Student: The target is the N-terminal domain of a resolvase from Lachnospiraceae.

Target sequence: MGIRNPRKKKREFIALLSTTGSLAETEKKEEKQERYIRNFVKTQDIEIVGVVRRNGLGQADLNRQFEKITQLIRQKRAEGVIVVNMMAISTDIPDAYYKVGKIIDAGGIIMTVDEGNLGMGVKTLRRLKKDEQKLQKEI

Starting minibinder sequence: SKDLDILMEMRKELKKAKTKEEKIEIIKKFAKIASPEVSKIFELLLNGEPTEEILEKKMSKQKNPAPIAILAKFYFEEMGIPLPKLLNFVFQ

In silico complex, binder last:
Amino acid sequence: MGIRNPRKKKREFIALLSTTGSLAETEKKEEKQERYIRNFVKTQDIEIVGVVRRNGLGQADLNRQFEKITQLIRQKRAEGVIVVNMMAISTDIPDAYYKVGKIIDAGGIIMTVDEGNLGMGVKTLRRLKKDEQKLQKEI
Amino acid sequence: SKDLDILMEMRKELKKAKTKEEKIEIIKKFAKIASPEVSKIFELLLNGEPTEEILEKKMSKQKNPAPIAILAKFYFEEMGIPLPKLLNFVFQ
């Protein structure tokens, strides 16, 4: 029986730190976001292999950074991207859905700390009930 | 996929529209030029409220649920109806 080392095989994610506001507060807000993400991934099977910062720049620069992350994922240089919440991706909900879709098309995973795994938001009711029944039976 | 780009172009036209009826016709127009998989699911939404079981089954086969989520968000918003949770892939 071949036994894999589970501690060595973590999913590799890029953290995207995205805040808006004054330049004076941007670095501190991004440090807070990074700490929040890193604390969250301690309970996940995820390793942060890179950090990308918006640095308080505008929407066009965020879009460019997100496209670069998407290309890294397409190239298999990372498996996914994690942000604090949906608003860190975009304050414009249709644009946020577009960005989520681009990551999924690239073969990646997109996750937020606040909302969870965005690419897996649609589940069947039968699968949800089956998953809940499994957890209850393991008691 | 080209569905995502098509639907973001739809959004640009929606910003120019003045009436609810104009917006609904724009949404229908762009849904028809999307991929057959997206168009078929949207037709299901247009023709009534499919049971959650039927909609769930159709959506679980989608590799990328984002195009349908975008279409449904705009359509249900214009109709004044809450977006079904099965289609709100970011907020379940």

Every structure and binding outcome discussed here is a computational prediction, not a measurement.

Does p.Asp5Met with p.Val90Phe give the binder improved recognition of the target?

Tutor: No, predicted recognition worsens greatly, so the starting design remains the parent. Its Asp5 hydrogen-bonds to target Tyr98, and its loop residue Val90 rests against target Tyr97. The variant cannot be placed reliably on the target, and either substitution could be responsible.

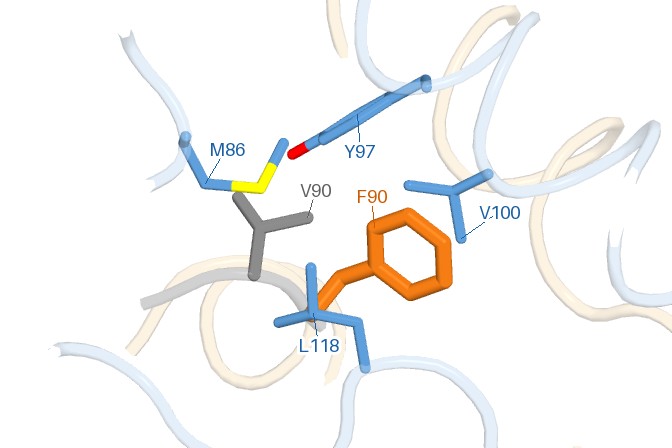
Binder p.Val90Phe near target Met86 and Tyr97, with the old side chain gray, the new one orange and target residues blue. Only one of the repeated predictions is pictured each time, with dashes for its possible hydrogen bonds; the discussion ignores those that don't recur across predictions.

Student: What do p.Arg11Phe and p.Ile70Arg do to the interaction?

Tutor: They are predicted to loosen it severely. In the parent, Arg11 on helix 1 forms a salt bridge with target Asp92 and touches Pro94, while Ile70 on helix 5 meets target Tyr97. No dependable binding mode emerges, perhaps because a charge pair is removed and a charge enters a nonpolar contact.

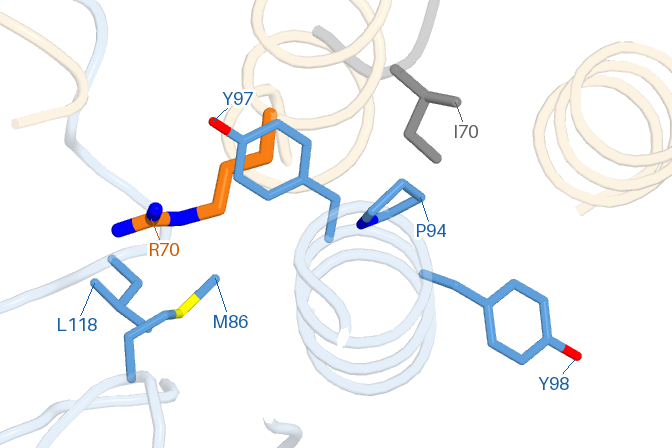
Binder p.Ile70Arg, overlaid on the parent's pose, near target Pro94, Tyr97 and Tyr98.

Student: Were the binder to carry p.Asn64Tyr and p.Phe89Ile, how would it fare?

Tutor: Likely far worse than the parent. The binder's loop residue Asn64 hydrogen-bonds to the target's Gly101 backbone and Asp105, and lies against its Ile104. Binder Phe89 only grazes target Gly121 and Val122. Tyrosine may fit poorly where the small amide sits, but the variant's placement is too uncertain to tell.

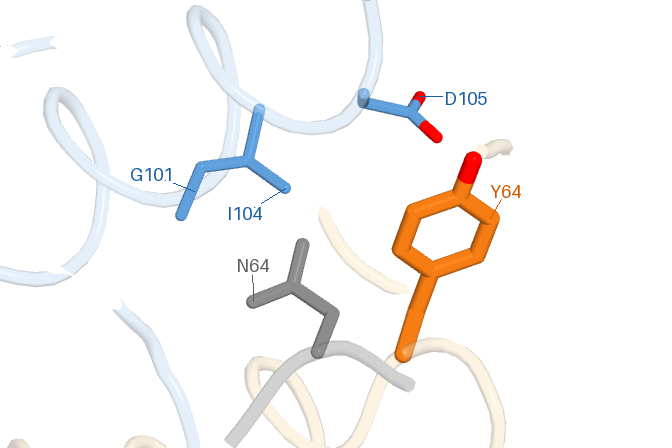
Binder p.Asn64Tyr beside target Gly101, Ile104 and Asp105.

Student: Is the p.Asp5Arg variant worse at binding than the parent?

Tutor: Yes, it is predicted to be worse. Binder Asp5 loses its hydrogen bond to target Tyr98, and arginine finds no lasting partner. A short carboxylate probably suits the tyrosine hydroxyl better than a long, positive side chain.

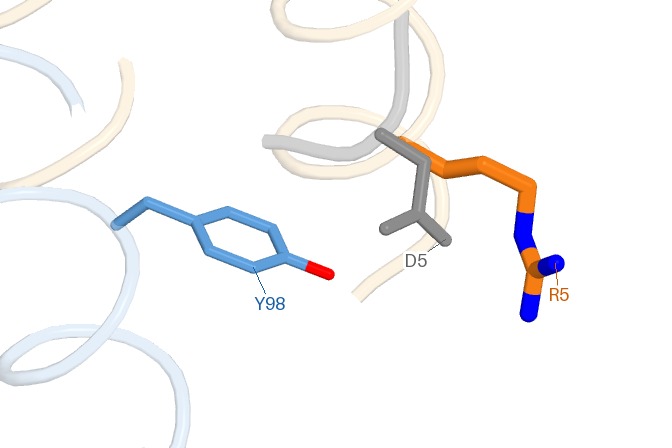
Binder p.Asp5Arg beside target Tyr98.

Student: Is binding diminished with p.Asp5Glu and p.Asn64Arg?

Tutor: Yes, predicted binding is greatly diminished. The parent's hydrogen bonds to target Tyr98, Gly101 and Asp105 come from these positions, and the variant has no trustworthy placement. Both replacements are longer and may misalign those bonds, though their effects cannot be separated.

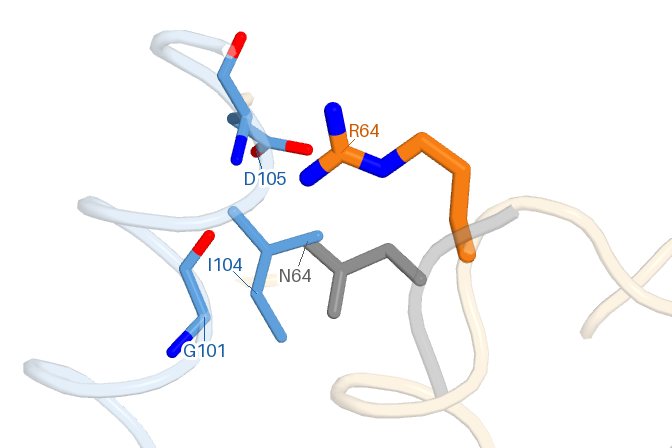
Binder p.Asn64Arg, overlaid on the parent's pose, near target Gly101, Ile104 and Asp105.

Student: Do p.Asn64Trp and p.Val90Tyr confer improved recognition?

Tutor: No, modelled recognition worsens sharply. Large rings replace both the amide that bonds to target Gly101 and Asp105 and the valine against target Tyr97. Crowding is plausible, but there is no reliable complex to confirm it.

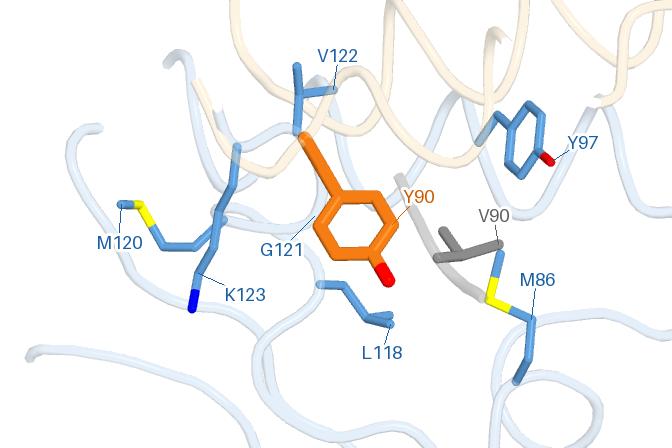
Binder p.Val90Tyr, overlaid on the parent's pose, near target Met86, Tyr97 and Met120.

Student: Tell me what p.Pro50Leu and p.Pro65Gly do to the interaction.

Tutor: They tighten it in the predictions, and this variant becomes the parent. Binder position 50, in a loop, has no stable target contact before or after. In helix 5, Pro65 has none either, whereas Gly65 brushes target Met120. The binder shifts: its Met8 gains target Asp95 and its Met59 gains target Leu125, while its Phe74 leaves target Pro94. Removing a proline may let the backbone settle, but neither substitution can take the credit alone.

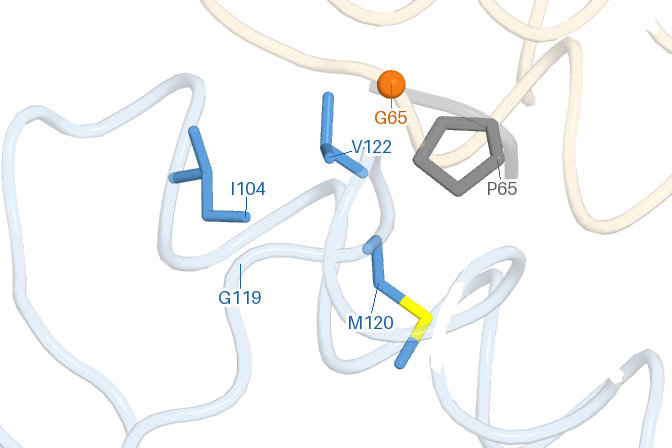
Binder p.Pro65Gly near target Ile104 and Met120.

Student: How would the binder fare with p.Arg11Trp and p.Phe89Asn?

Tutor: Likely far worse than the new parent. Binder Trp11 still touches target Pro94, but a hydrogen bond replaces the salt bridge to target Asp92. Binder Phe89, which in this parent lies against target Leu128, Asp131 and Glu132, becomes an asparagine that merely skims target Glu115 as the binder moves. Losing the charge and losing the ring may both matter.

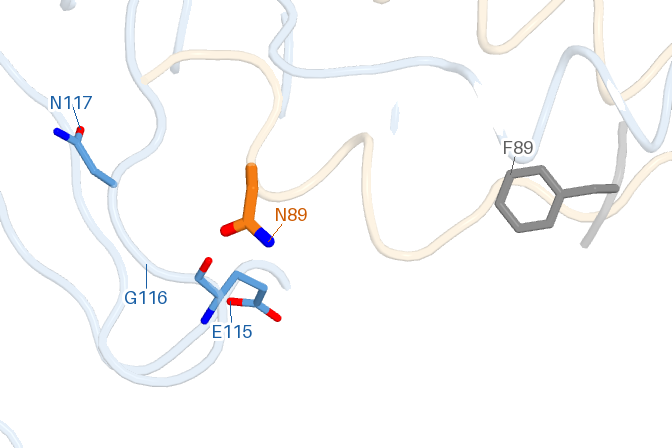
Binder p.Phe89Asn near target Glu115 and Asn117, with the parent overlaid on the new pose.

Student: Is the p.Asn64His variant worse at binding than the parent?

Tutor: Yes, it is computed to be far worse. Histidine keeps a hydrogen bond to target Asp105 but loses the target's Gly101 backbone and Ile104. The binder shifts, and its Leu4, Met59 and Ala69 part from target Lys102, Leu125 and Tyr97, respectively. The ring apparently cannot reproduce the amide's fit against this helix.

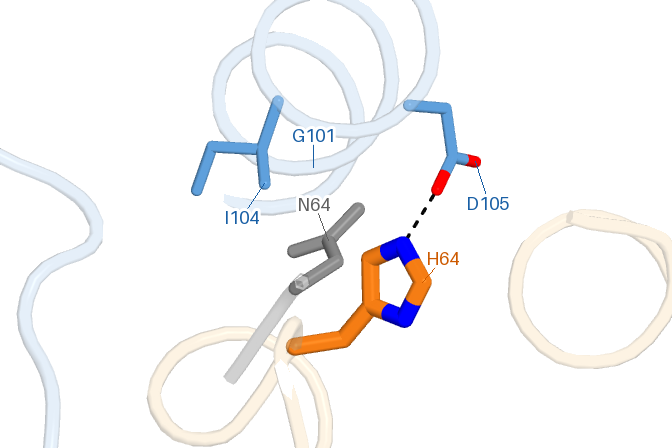
Binder p.Asn64His beside target Gly101, Ile104 and Asp105.

Student: Is binding diminished in the p.Arg11Val variant?

Tutor: Yes, it is expected to be. Valine keeps the contact with target Pro94 but cannot pair with target Asp92. Binder Lys15 takes over that salt bridge in a shifted pose, while the contacts from binder Met8 to target Asp95 and binder Met59 to target Leu125 disappear. This suggests that it matters where the positive charge comes from.

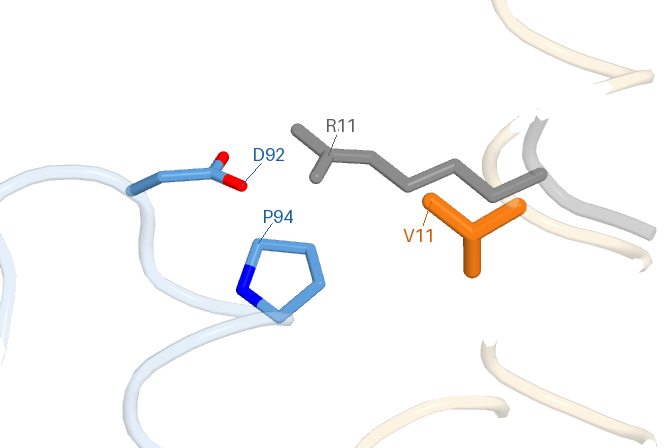
Binder p.Arg11Val beside target Asp92 and Pro94.

Student: Does p.Lys73Thr confer improved recognition?

Tutor: Yes, predicted recognition improves, and the substitution is carried forward. Lys73 on binder helix 5 lies against target Ile93 and Tyr97; threonine meets target Pro94 and Tyr97. The binder resettles, and its Ala66 leaves target Met120. A short, uncharged side chain probably suits this largely nonpolar patch better.

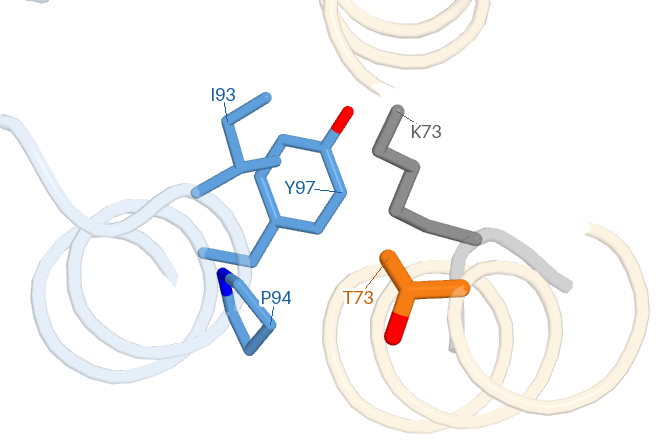
Binder p.Lys73Thr beside target Ile93, Pro94 and Tyr97.

Student: What happens to the interaction with p.Glu56Pro and p.Leu87Lys?

Tutor: The modelled interaction loosens. On binder helix 4, Glu56's salt bridge to target Lys129 gives way to a proline contact with target Thr124. Binder Leu87 rests on target Ile93, whereas lysine only grazes target Lys123 in the altered pose. Either loss could contribute, as could proline straining the helix.

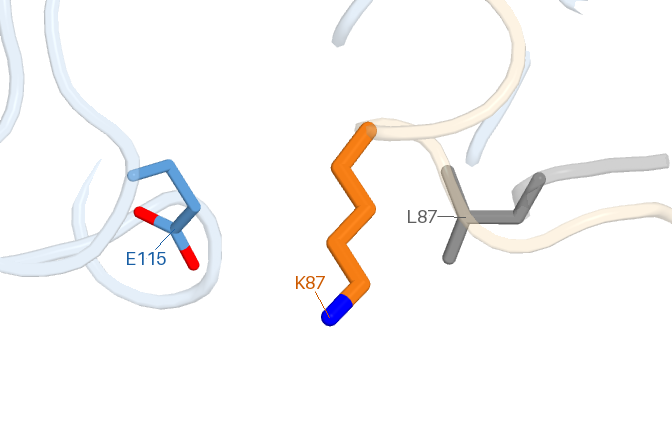
Binder p.Leu87Lys near target Glu115, with the parent overlaid on the new pose.

Student: Were the binder to carry p.Pro84Leu and p.Leu87Tyr, how would it compare?

Tutor: Likely on par with the parent, which is retained. Binder position 84 goes from no stable contact to brushing target Ile93, while position 87 moves from target Ile93 to Met86. The loop seems to trade one nonpolar contact for another.

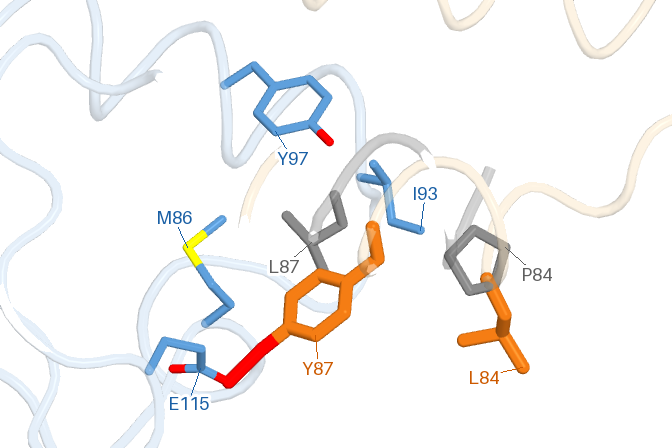
Binder p.Pro84Leu and p.Leu87Tyr near target Met86, Ile93 and Tyr97.

Student: Is the variant with p.Asn88His and p.Phe89Leu worse at binding?

Tutor: No, it is predicted to be equivalent and is not kept. Binder position 88 gains a faint contact with target Glu115, and position 89 swaps a light touch on target Leu125 for Gly121 and Thr124. As the binder shifts, its Glu52 and Glu56 form salt bridges with target Lys129 and Arg126, without evident net benefit.

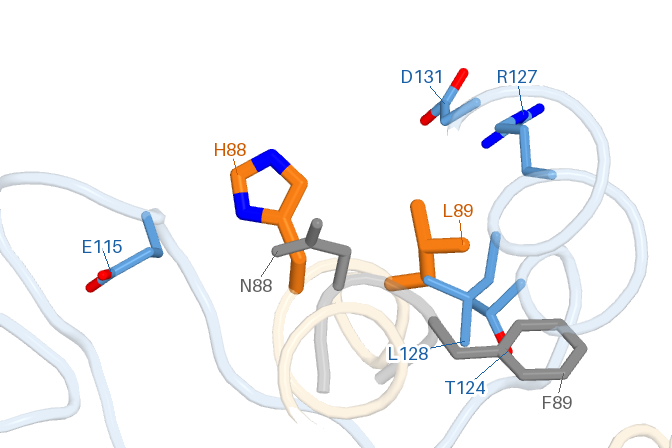
Binder p.Asn88His and p.Phe89Leu near target Glu115 and Thr124, with the parent overlaid on the new pose.

Student: Is binding diminished with p.Leu87Met and p.Phe91Asn?

Tutor: No, predicted binding is undiminished, and the parent stays. Methionine preserves leucine's nonpolar contact with target Ile93. Binder Phe91 lies against target Met86, Glu115 and Leu118, while asparagine scarcely reaches Leu118, so that ring appears dispensable.

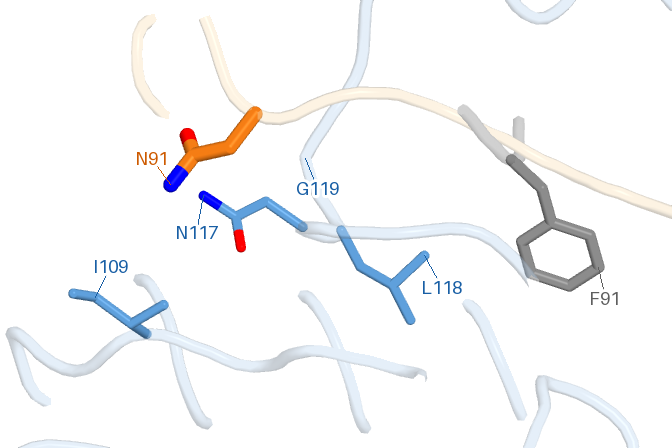
Binder p.Phe91Asn near target Asn117 and Leu118, with the parent overlaid on the new pose.

Student: Do p.Leu83Glu and p.Pro84Phe improve recognition?

Tutor: No; computed recognition is about the same, so neither is kept. In a shifted pose, binder Glu83 lies against target Ile93, which leucine only brushes. Binder position 84 has no lasting contact either way. This stretch of loop seems tolerant.

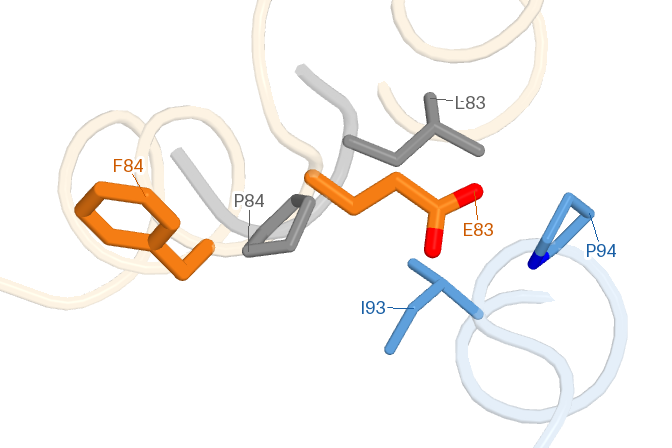
Binder p.Leu83Glu and p.Pro84Phe near target Ile93 and Pro94.

Student: What do p.Phe74Ile and p.Phe91Leu do to the interaction?

Tutor: They are predicted to tighten it, giving a new parent. On binder helix 5, Ile74 meets target Pro94, where Phe74 has no stable contact. Binder Leu91 gives up the ring's contacts with target Met86, Glu115 and Leu118. The binder moves: its Thr73 gains target Ile93 and its Phe89 gains target Met86, although its Met8 leaves target Pro94 and Asp95 and its Glu77 approaches the like-charged target Asp92. Isoleucine's fit may explain the gain, but no variant isolates it.

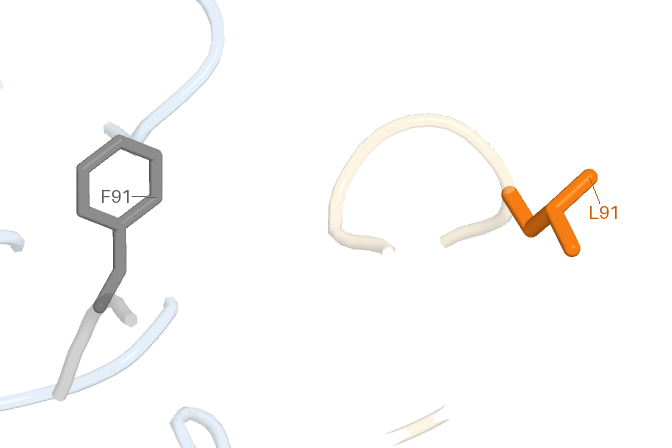
Binder p.Phe91Leu, with the parent overlaid on the new pose and no target residue close enough to draw.

Student: How would the binder fare with p.Lys63Met?

Tutor: Likely level with the parent, which stays. Binder Lys63 skims target Ile104 and Met120, and methionine does the same while also brushing target Gly121. The position seems too peripheral for a nonpolar side chain to add much.

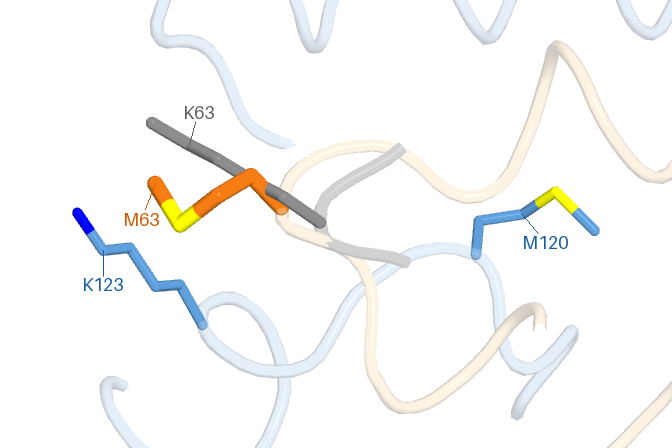
Binder p.Lys63Met near target Met120 and Lys123.

Student: Is the variant with p.Asn64Lys and p.Val90Thr worse at binding?

Tutor: No, it is predicted to be equivalent, and the parent is retained. Binder Thr90, similar in shape to valine, keeps the contacts with target Met87 and Ile93. Binder Lys64, however, loses asparagine's hold on target Gly101, Ile104 and Asp105. The contacts do not explain why that loss is tolerated here.

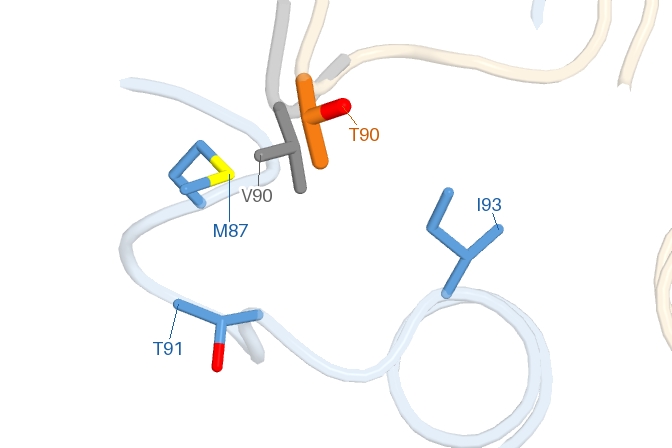
Binder p.Val90Thr near target Met87, Thr91 and Ile93.

Student: Which design is best overall?

Tutor: The one carrying p.Pro50Leu, p.Pro65Gly, p.Lys73Thr, p.Phe74Ile and p.Phe91Leu. It is predicted to bind far better than the starting design, with a confidently modelled interface.

Its sequence: SKDLDILMEMRKELKKAKTKEEKIEIIKKFAKIASPEVSKIFELLLNGELTEEILEKKMSKQKNGAPIAILATIYFEEMGIPLPKLLNFVLQ

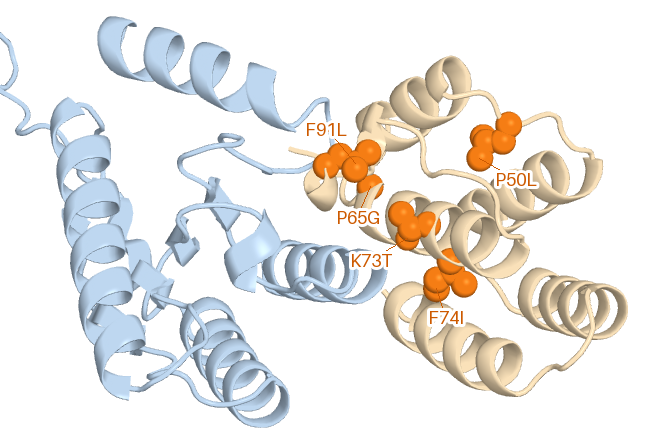
The whole final complex, with the target pale blue, the binder pale orange and side chains that differ from the start as orange spheres.

Student: What does this target want from a binder?

Tutor: The predictions favor nonpolar coverage of the target helix from Ile93 to Asp105, supported by well-placed polar groups. On binder helix 1, that means Leu4 and Met8 against target Tyr98, Asp5 hydrogen-bonding to it, and Arg11 pairing with target Asp92. On binder helix 5, they favor compact, uncharged side chains: Ala69, Ile70 and Thr73 against target Tyr97, and Ile74 against target Pro94. Replacing the binder's prolines at 50 and 65 is favored as a pair.

The binder's last loop adds nonpolar contacts, with Phe89 and Val90 both meeting target Met87 and Ile93, while its positions 83, 84 and 91 appear forgiving. At binder position 64, asparagine bonds to target Gly101 and Asp105, though lysine is tolerated in one paired variant.

The predictions disfavor rings at binder position 64, arginine at 5 and loss of the charge at 11. Large aromatics at 90, positive charges at 70 or 87 and proline at 56 also look risky, although that evidence comes only from paired substitutions.